A binder for this site on the thiol:disulfide interchange protein DsbD, from the Telluria group, has to meet two chemical demands at once. The surface is largely loops and short strands, bearing aromatic rings, aliphatic side chains and a pair of cysteines that suit nonpolar partners. Among them lie acidic and basic groups that need either water or a complementary neighbor.

Target sequence: MSFLSRTLVLPLVLCSLASSAGAVDDFLDPQAAFRFSARMADANTLEATWTIAEGYYMYRERFAFKADSAQLGAPHIPPGKMKFDETFNKEVEMYRHKVTIRVPVKAGGQYTLAATGQGCADKGLCYAPQTVTVQLSATGESAPRNKFGLPAAR

Starting binder, a 67-residue minibinder: QELEKKLAKYQQMMMDFIEEFFKRLLYGDDDDDDEREEEIEFRIDMMKKNYKFLKKLREKIKKKKQQ

The predicted pose of the binder on its target:
């Protein structure tokens, strides 16, 4: 049993990277094609970033944000590239490489952000919407305190 | 064999896309009713793109079998 614990750790890590279906099948797994991260830029603003693999793009229209235990304002999505899409028969706004979206937030503490995005490969395969959840913590902003600085239920 | 394996994977991705669409339609959160019709239309257009891709892939597989 000891050879499994000592020798397989290194080969398993290397093999799992090599056995990733995305490289073998010409299309990345969704989480590799569209990678999400978020942080608090300041006490009242979160920054959500989609990092988009080469050969992929995401649609402006498909970005969405929800939060538990926080109140979100309107997202500030930067301008994307307009391109006519023959299937949609209209111009669509899309992003490559990276897009950072700032969202106003009011939270008293820790909260859960759910972010949704959707995109396609340049070669033509489109992915289902991808929702990622992260936990964030607001700093400095707390619920308004009552007259005594304590919750009503003392 | 490699192309047929890819076709099966992409067909499954299309089936997952359709399943997620019906889950959203039948059991989805209704908080955003004013955007719901645009979302449905967008999802339909995405399914059309995937159908066109799969159709092209089937034709490519047919051509390779003739070689």

All structures and binding effects here are computed estimates, which only experiments could confirm. Each design is made from, and compared with, the best one so far, called the working design. Mutations are always in the binder, which meets the target with two helices.

## Design 1: position 13

Is the Met13Val variant predicted to lose or gain affinity relative to the starting binder?

Result: Neither. In helix 1, Met13 lies against the target's Leu125 and Tyr127. The shorter valine reaches only Leu125, and the binder shifts, losing the contact of its Lys6 with the target's Asp25. These contacts appear dispensable here. Met13 stays.

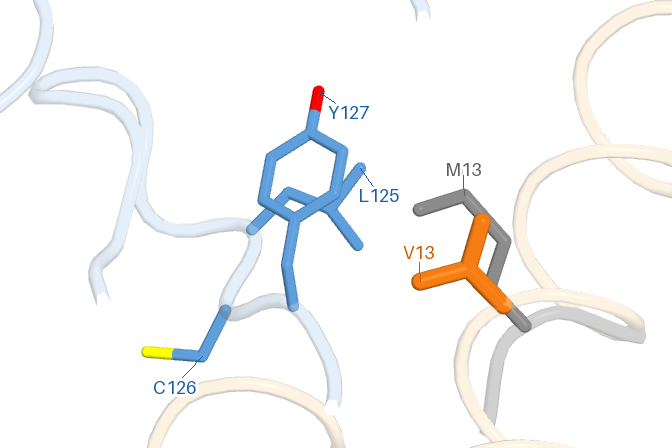
Met13Val beside the target's Leu125, Cys126 and Tyr127, with the old side chain gray, the new one orange and target residues blue. Here and below, any dashes link polar atoms that lie close in one sampled model; the text follows the consensus of the predictions, so the two can differ.

## Design 2: position 49

Can Lys49Arg be regarded as beneficial for engaging the target?

Result: No, it is predicted to be inconsequential. Lys49, in helix 2, forms a salt bridge with the target's Asp85 and rests on Thr87, Phe88 and Cys126. Arginine keeps the bridge and hydrogen-bonds to the target's Tyr57 and Tyr59, but leaves Phe88. Gains and losses may cancel, and lysine is retained.

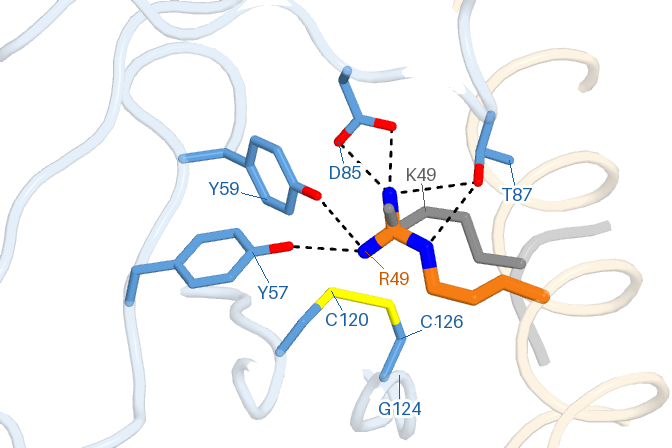
Lys49Arg among the target's Tyr57, Tyr59, Asp85 and Thr87.

## Design 3: positions 45 and 49

Will the target be bound less tightly after Asp45Gly/Lys49Arg?

Result: No, about equally tightly in the model. Asp45 in helix 2 leans on the target's Phe88, which glycine only grazes. Arg49 again pairs with the target's Asp85, now hydrogen-bonding to Thr87 as well as the two tyrosines. Since Lys49Arg alone is also neutral, the Asp45 side chain probably contributes little. Neither mutation is kept.

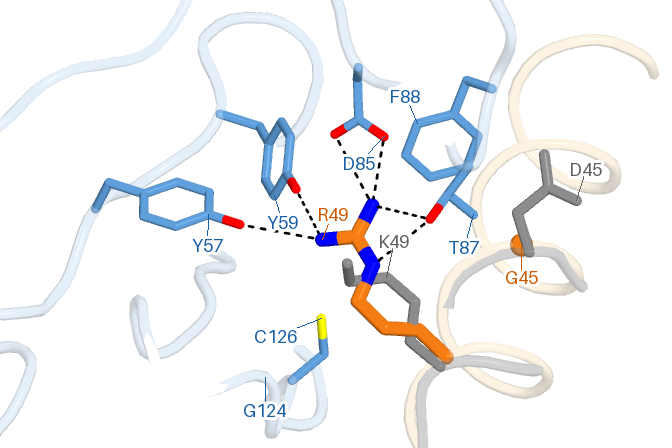
Asp45Gly/Lys49Arg near the target's Asp85, Thr87 and Phe88, with the old binder laid onto the new pose.

## Design 4: position 52

Does Lys52Arg leave binding unchanged?

Result: Yes, predicted binding is essentially unchanged. Both residues hydrogen-bond from helix 2 to the target's Thr87, so one long, positively charged donor seems to serve as well as the other. Lys52 remains.

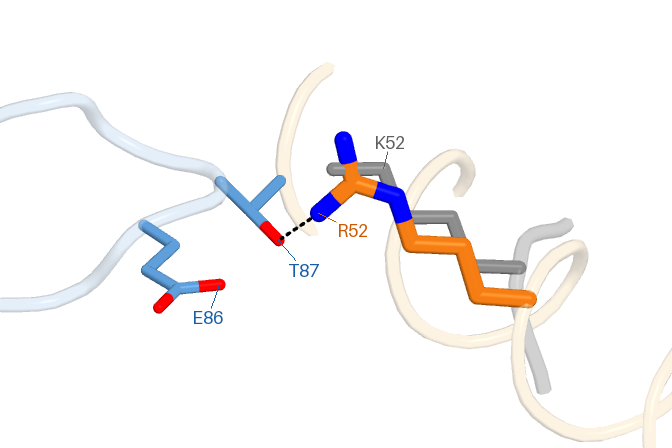
Lys52Arg beside the target's Glu86 and Thr87.

## Design 5: position 17

Does the Phe17Ile variant gain or lose affinity against the working design?

Result: The prediction shows neither gain nor loss. Phe17 in helix 1 sits on the target's Tyr127 and Ala128, and isoleucine covers the same pair. An aromatic ring seems unnecessary for this nonpolar contact, but the mutation is not adopted.

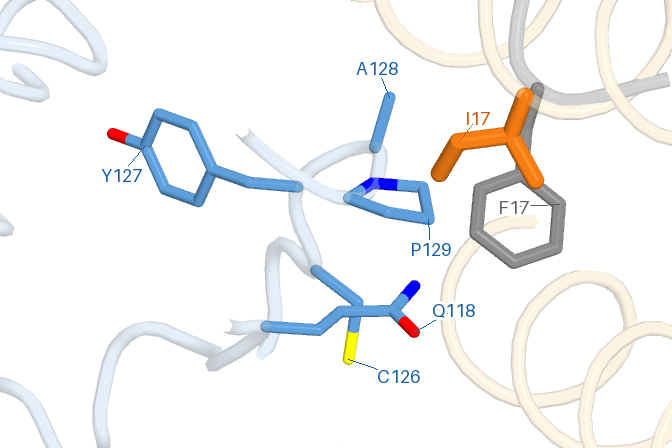
Phe17Ile next to the target's Tyr127 and Ala128.

## Design 6: position 17

Can Phe17Leu be counted as beneficial?

Result: Yes, it is predicted to be beneficial. Leucine keeps phenylalanine's contacts with the target's Tyr127 and Ala128 and adds Cys126. Its isomer isoleucine brings no gain, which suggests that shape matters: leucine branches farther from the backbone and generally suits a helix better. Phe17Leu enters the working design.

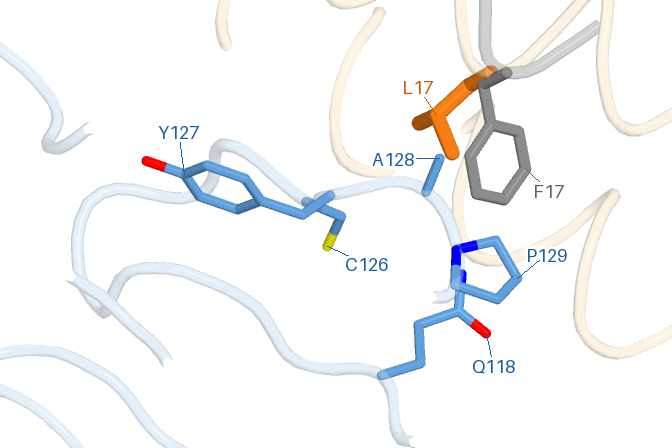
Phe17Leu with the target's Cys126, Tyr127 and Ala128.

## Design 7: positions 39 and 43

Will Glu39Arg/Arg43Lys loosen the hold on the target?

Result: Yes, the target is predicted to be bound less tightly. In helix 2, Glu39 forms a salt bridge with the target's Arg62, while Arg43 places a like charge nearby. Afterward, both positions present positive charge to Arg62. Turning attraction into repulsion at 39 is the likely cause, though neither mutation is tested alone. Both are dropped.

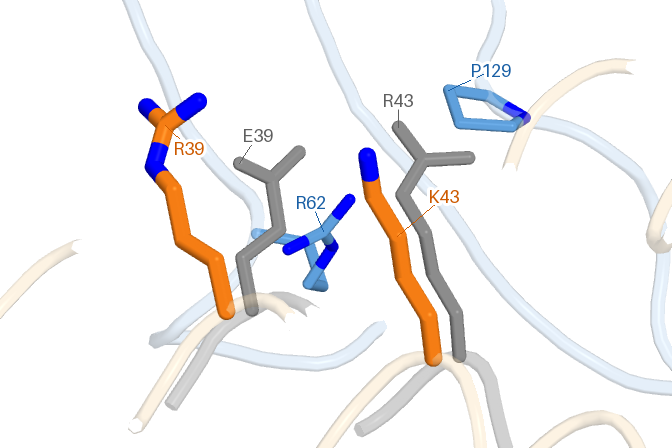
Glu39Arg/Arg43Lys near the target's Arg62 and Pro129.

## Design 8: position 48

Does Lys48Ile leave binding as it is?

Result: Yes, computed binding is about the same. Isoleucine rests against the target's Thr87 as lysine does, so this helix 2 contact apparently needs no charge. Elsewhere, helix 1 picks up contacts with the target's Val24, while the binder's Lys52 loses its hydrogen bond. Lys48 stays.

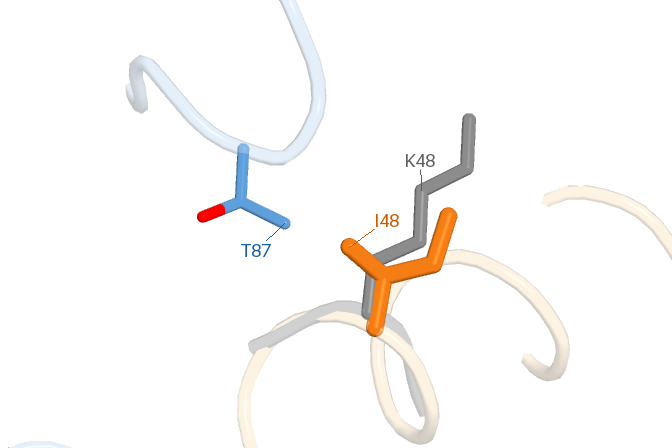
Lys48Ile beside the target's Thr87, with the old binder laid onto the new pose.

## Design 9: position 42

Is affinity gained or lost with Phe42Asn?

Result: Predicted affinity is lost. From helix 2, Phe42 presses against the target's Tyr59, Arg62 and Phe88. The small, polar asparagine leaves Tyr59 and only skims the others, and the salt bridge from the binder's Glu39 to Arg62 disappears too. This aromatic patch appears to need a broad nonpolar partner, and Phe42 is retained.

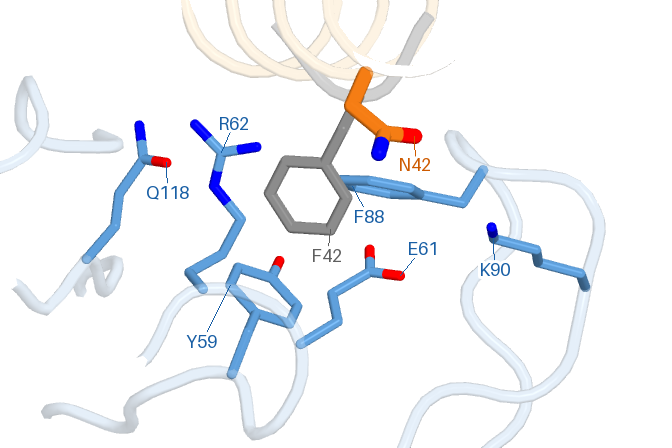
Phe42Asn facing the target's Tyr59, Arg62 and Phe88.

## Design 10: position 46

Is Met46Asp helpful for engaging the target?

Result: No, it is predicted to be detrimental. Met46 in helix 2 nestles among the target's Tyr59, Phe88, Gln118, Cys120 and Cys126. With aspartate, the model cannot place the binder reliably, so no new contacts can be described. A plausible reason is the cost of stripping water from a carboxylate in a largely nonpolar pocket. Met46 stays.

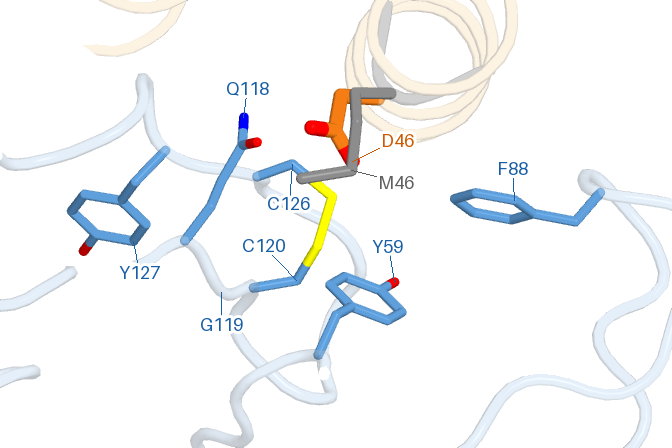
Met46Asp among the target's Tyr59, Phe88, Cys120 and Cys126, with the variant laid onto the earlier design's pose.

## Design 11: position 13

Will the target be held less tightly after Met13Gln?

Result: No, the predicted hold is about equal. Glutamine preserves methionine's contacts with the target's Leu125 and Tyr127 and adds a hydrogen bond to the backbone of Ala128. That bond may merely repay the amide for the water it gives up. The mutation is not carried forward.

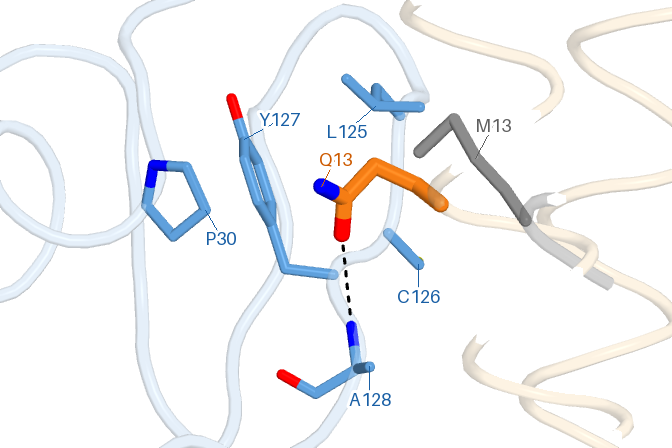
Met13Gln near the target's Leu125, Tyr127 and Ala128.

## Design 12: position 43

Does Arg43Tyr leave binding unchanged?

Result: No, predicted binding goes up by a large margin. Arg43 holds a positive charge near the target's Arg62. Tyrosine removes it and lies against the target's Pro129, and aromatic rings pair well with proline. Charge relief and packing probably both help, even though the binder's Leu17 loses its target contacts in this model. Arg43Tyr joins the working design.

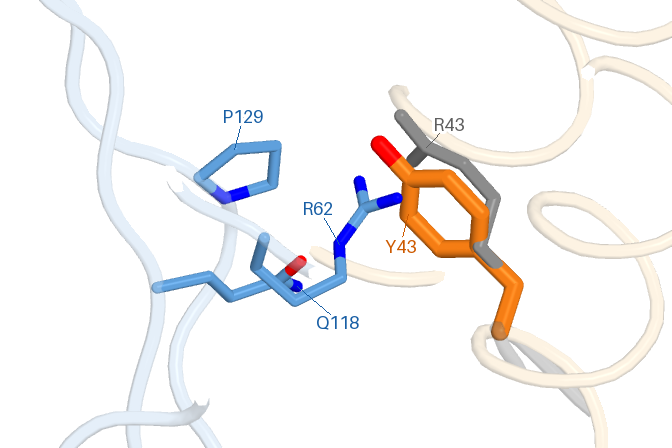
Arg43Tyr with the target's Arg62, Gln118 and Pro129.

## Design 13: positions 13 and 39

Does the Met13Val/Glu39Asp variant lose or gain affinity?

Result: It gains predicted affinity. Valine this time touches both Leu125 and Tyr127 of the target, as methionine does. Aspartate keeps glutamate's salt bridge with the target's Arg62 but no longer packs against it. These contacts do not explain the gain. Met13Val was neutral in an earlier background and Glu39Asp is never tested alone, so the credit cannot be divided. Both are kept.

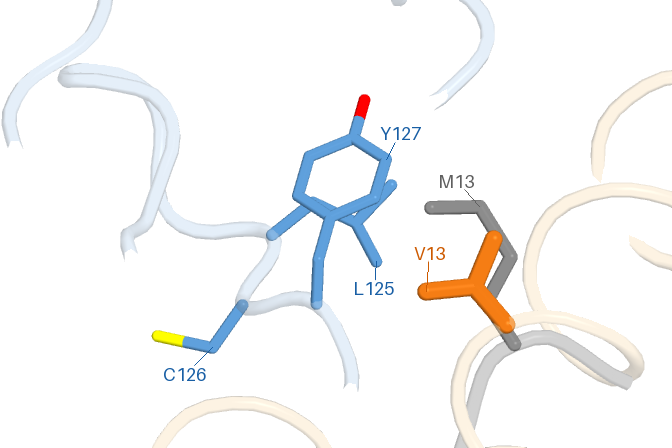
Met13Val beside the target's Leu125, Cys126 and Tyr127.

## Design 14: position 10

Can Tyr10Met be regarded as beneficial?

Result: Yes, the prediction favors it. Tyr10 in helix 1 hydrogen-bonds to the backbone of the target's Asp25 and contacts Phe27 and Leu125. Methionine keeps only Phe27 but adds Val24. The binder's Met14 now meets Leu125, its Lys6 bonds to the backbone of the target's Ala21, and its Lys60 pairs with Asp25. The flexible side chain may let the helices settle more favorably. Tyr10Met is adopted.

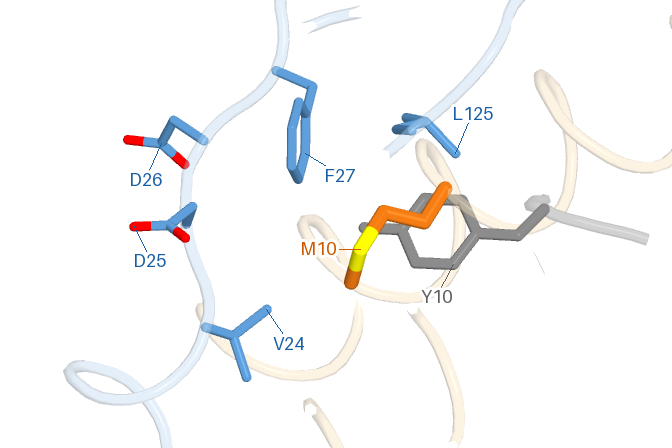
Tyr10Met among the target's Val24, Asp25, Phe27 and Leu125.

## Design 15: position 46

Will Met46Phe weaken binding?

Result: No, the target is predicted to be bound about equally tightly. Phenylalanine keeps all of methionine's partners and also reaches the target's Arg62, while the binder's Phe42 loses contact with the target's Tyr59. The pocket seems to accept either large nonpolar side chain. Met46 remains.

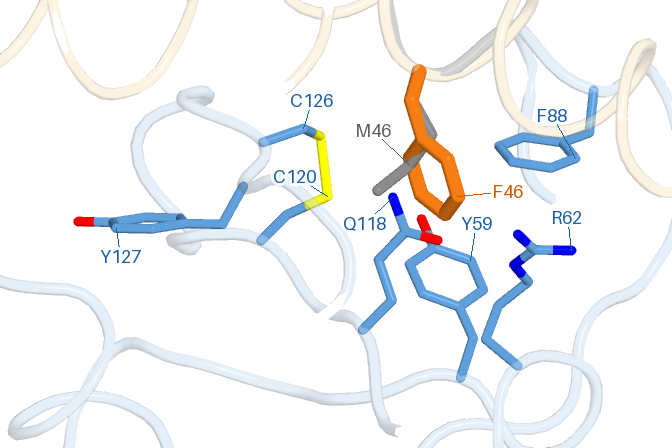
Met46Phe among the target's Tyr59, Arg62, Phe88 and Cys126.

## Design 16: position 49

Does Lys49Arg leave binding unchanged in the present working design?

Result: No, predicted binding goes down. Arginine hydrogen-bonds to the target's Tyr57 and Thr87 and the backbone of Ala121 and Gly124, but gives up lysine's salt bridge with Asp85 and its contact with Phe88. The binder's Leu3 and Lys6 also lose contacts around the target's Val24. Both neutral Arg49 designs kept the bridge, so its loss may matter here. Lys49 stays.

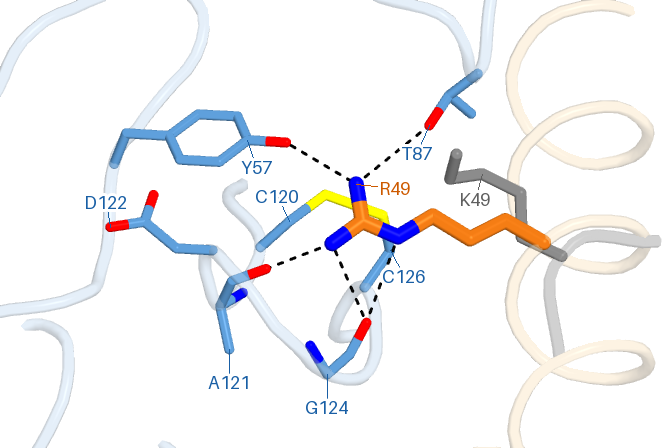
Lys49Arg near the target's Tyr57, Thr87, Ala121 and Gly124, with the old binder laid onto the new pose.

## What the predictions favor

The best design overall is design 14, carrying Tyr10Met/Met13Val/Phe17Leu/Glu39Asp/Arg43Tyr. It is predicted to bind far better than the starting binder, with a confidently modelled interface.

Final sequence: QELEKKLAKMQQVMMDLIEEFFKRLLYGDDDDDDEREEDIEFYIDMMKKNYKFLKKLREKIKKKKQQ

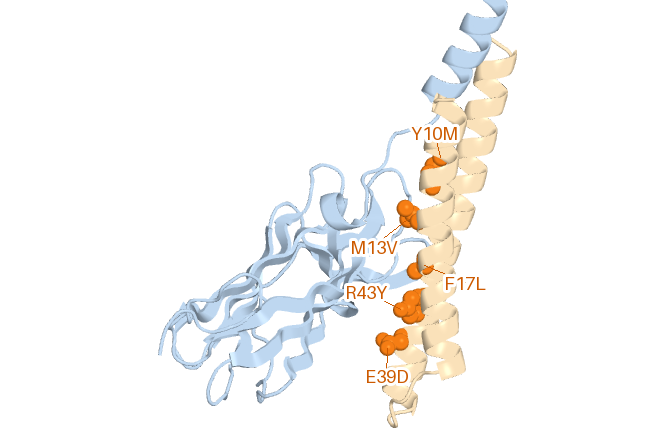
The whole final complex, with the target pale blue, the binder pale orange and side chains that differ from the start as orange spheres.

The predictions favor a nonpolar core on helix 2: phenylalanine at 42 and methionine or phenylalanine at 46, covering the target's Tyr59, Phe88 and cysteines. Near the target's Arg62 they favor an acid at 39 and tyrosine at 43, resting on Pro129. Lysine at 49 pairs with the target's Asp85 more dependably than arginine.

On helix 1, they favor methionine at 10, against the target's Val24 and Phe27, and leucine at 17, by Ala128. Positions 13, 45, 48 and 52 tolerate the substitutions tried. The changes to avoid are a small polar residue at 42, a carboxylate at 46, positive charges facing the target's Arg62, and any that trade the Asp85 salt bridge for extra hydrogen bonds.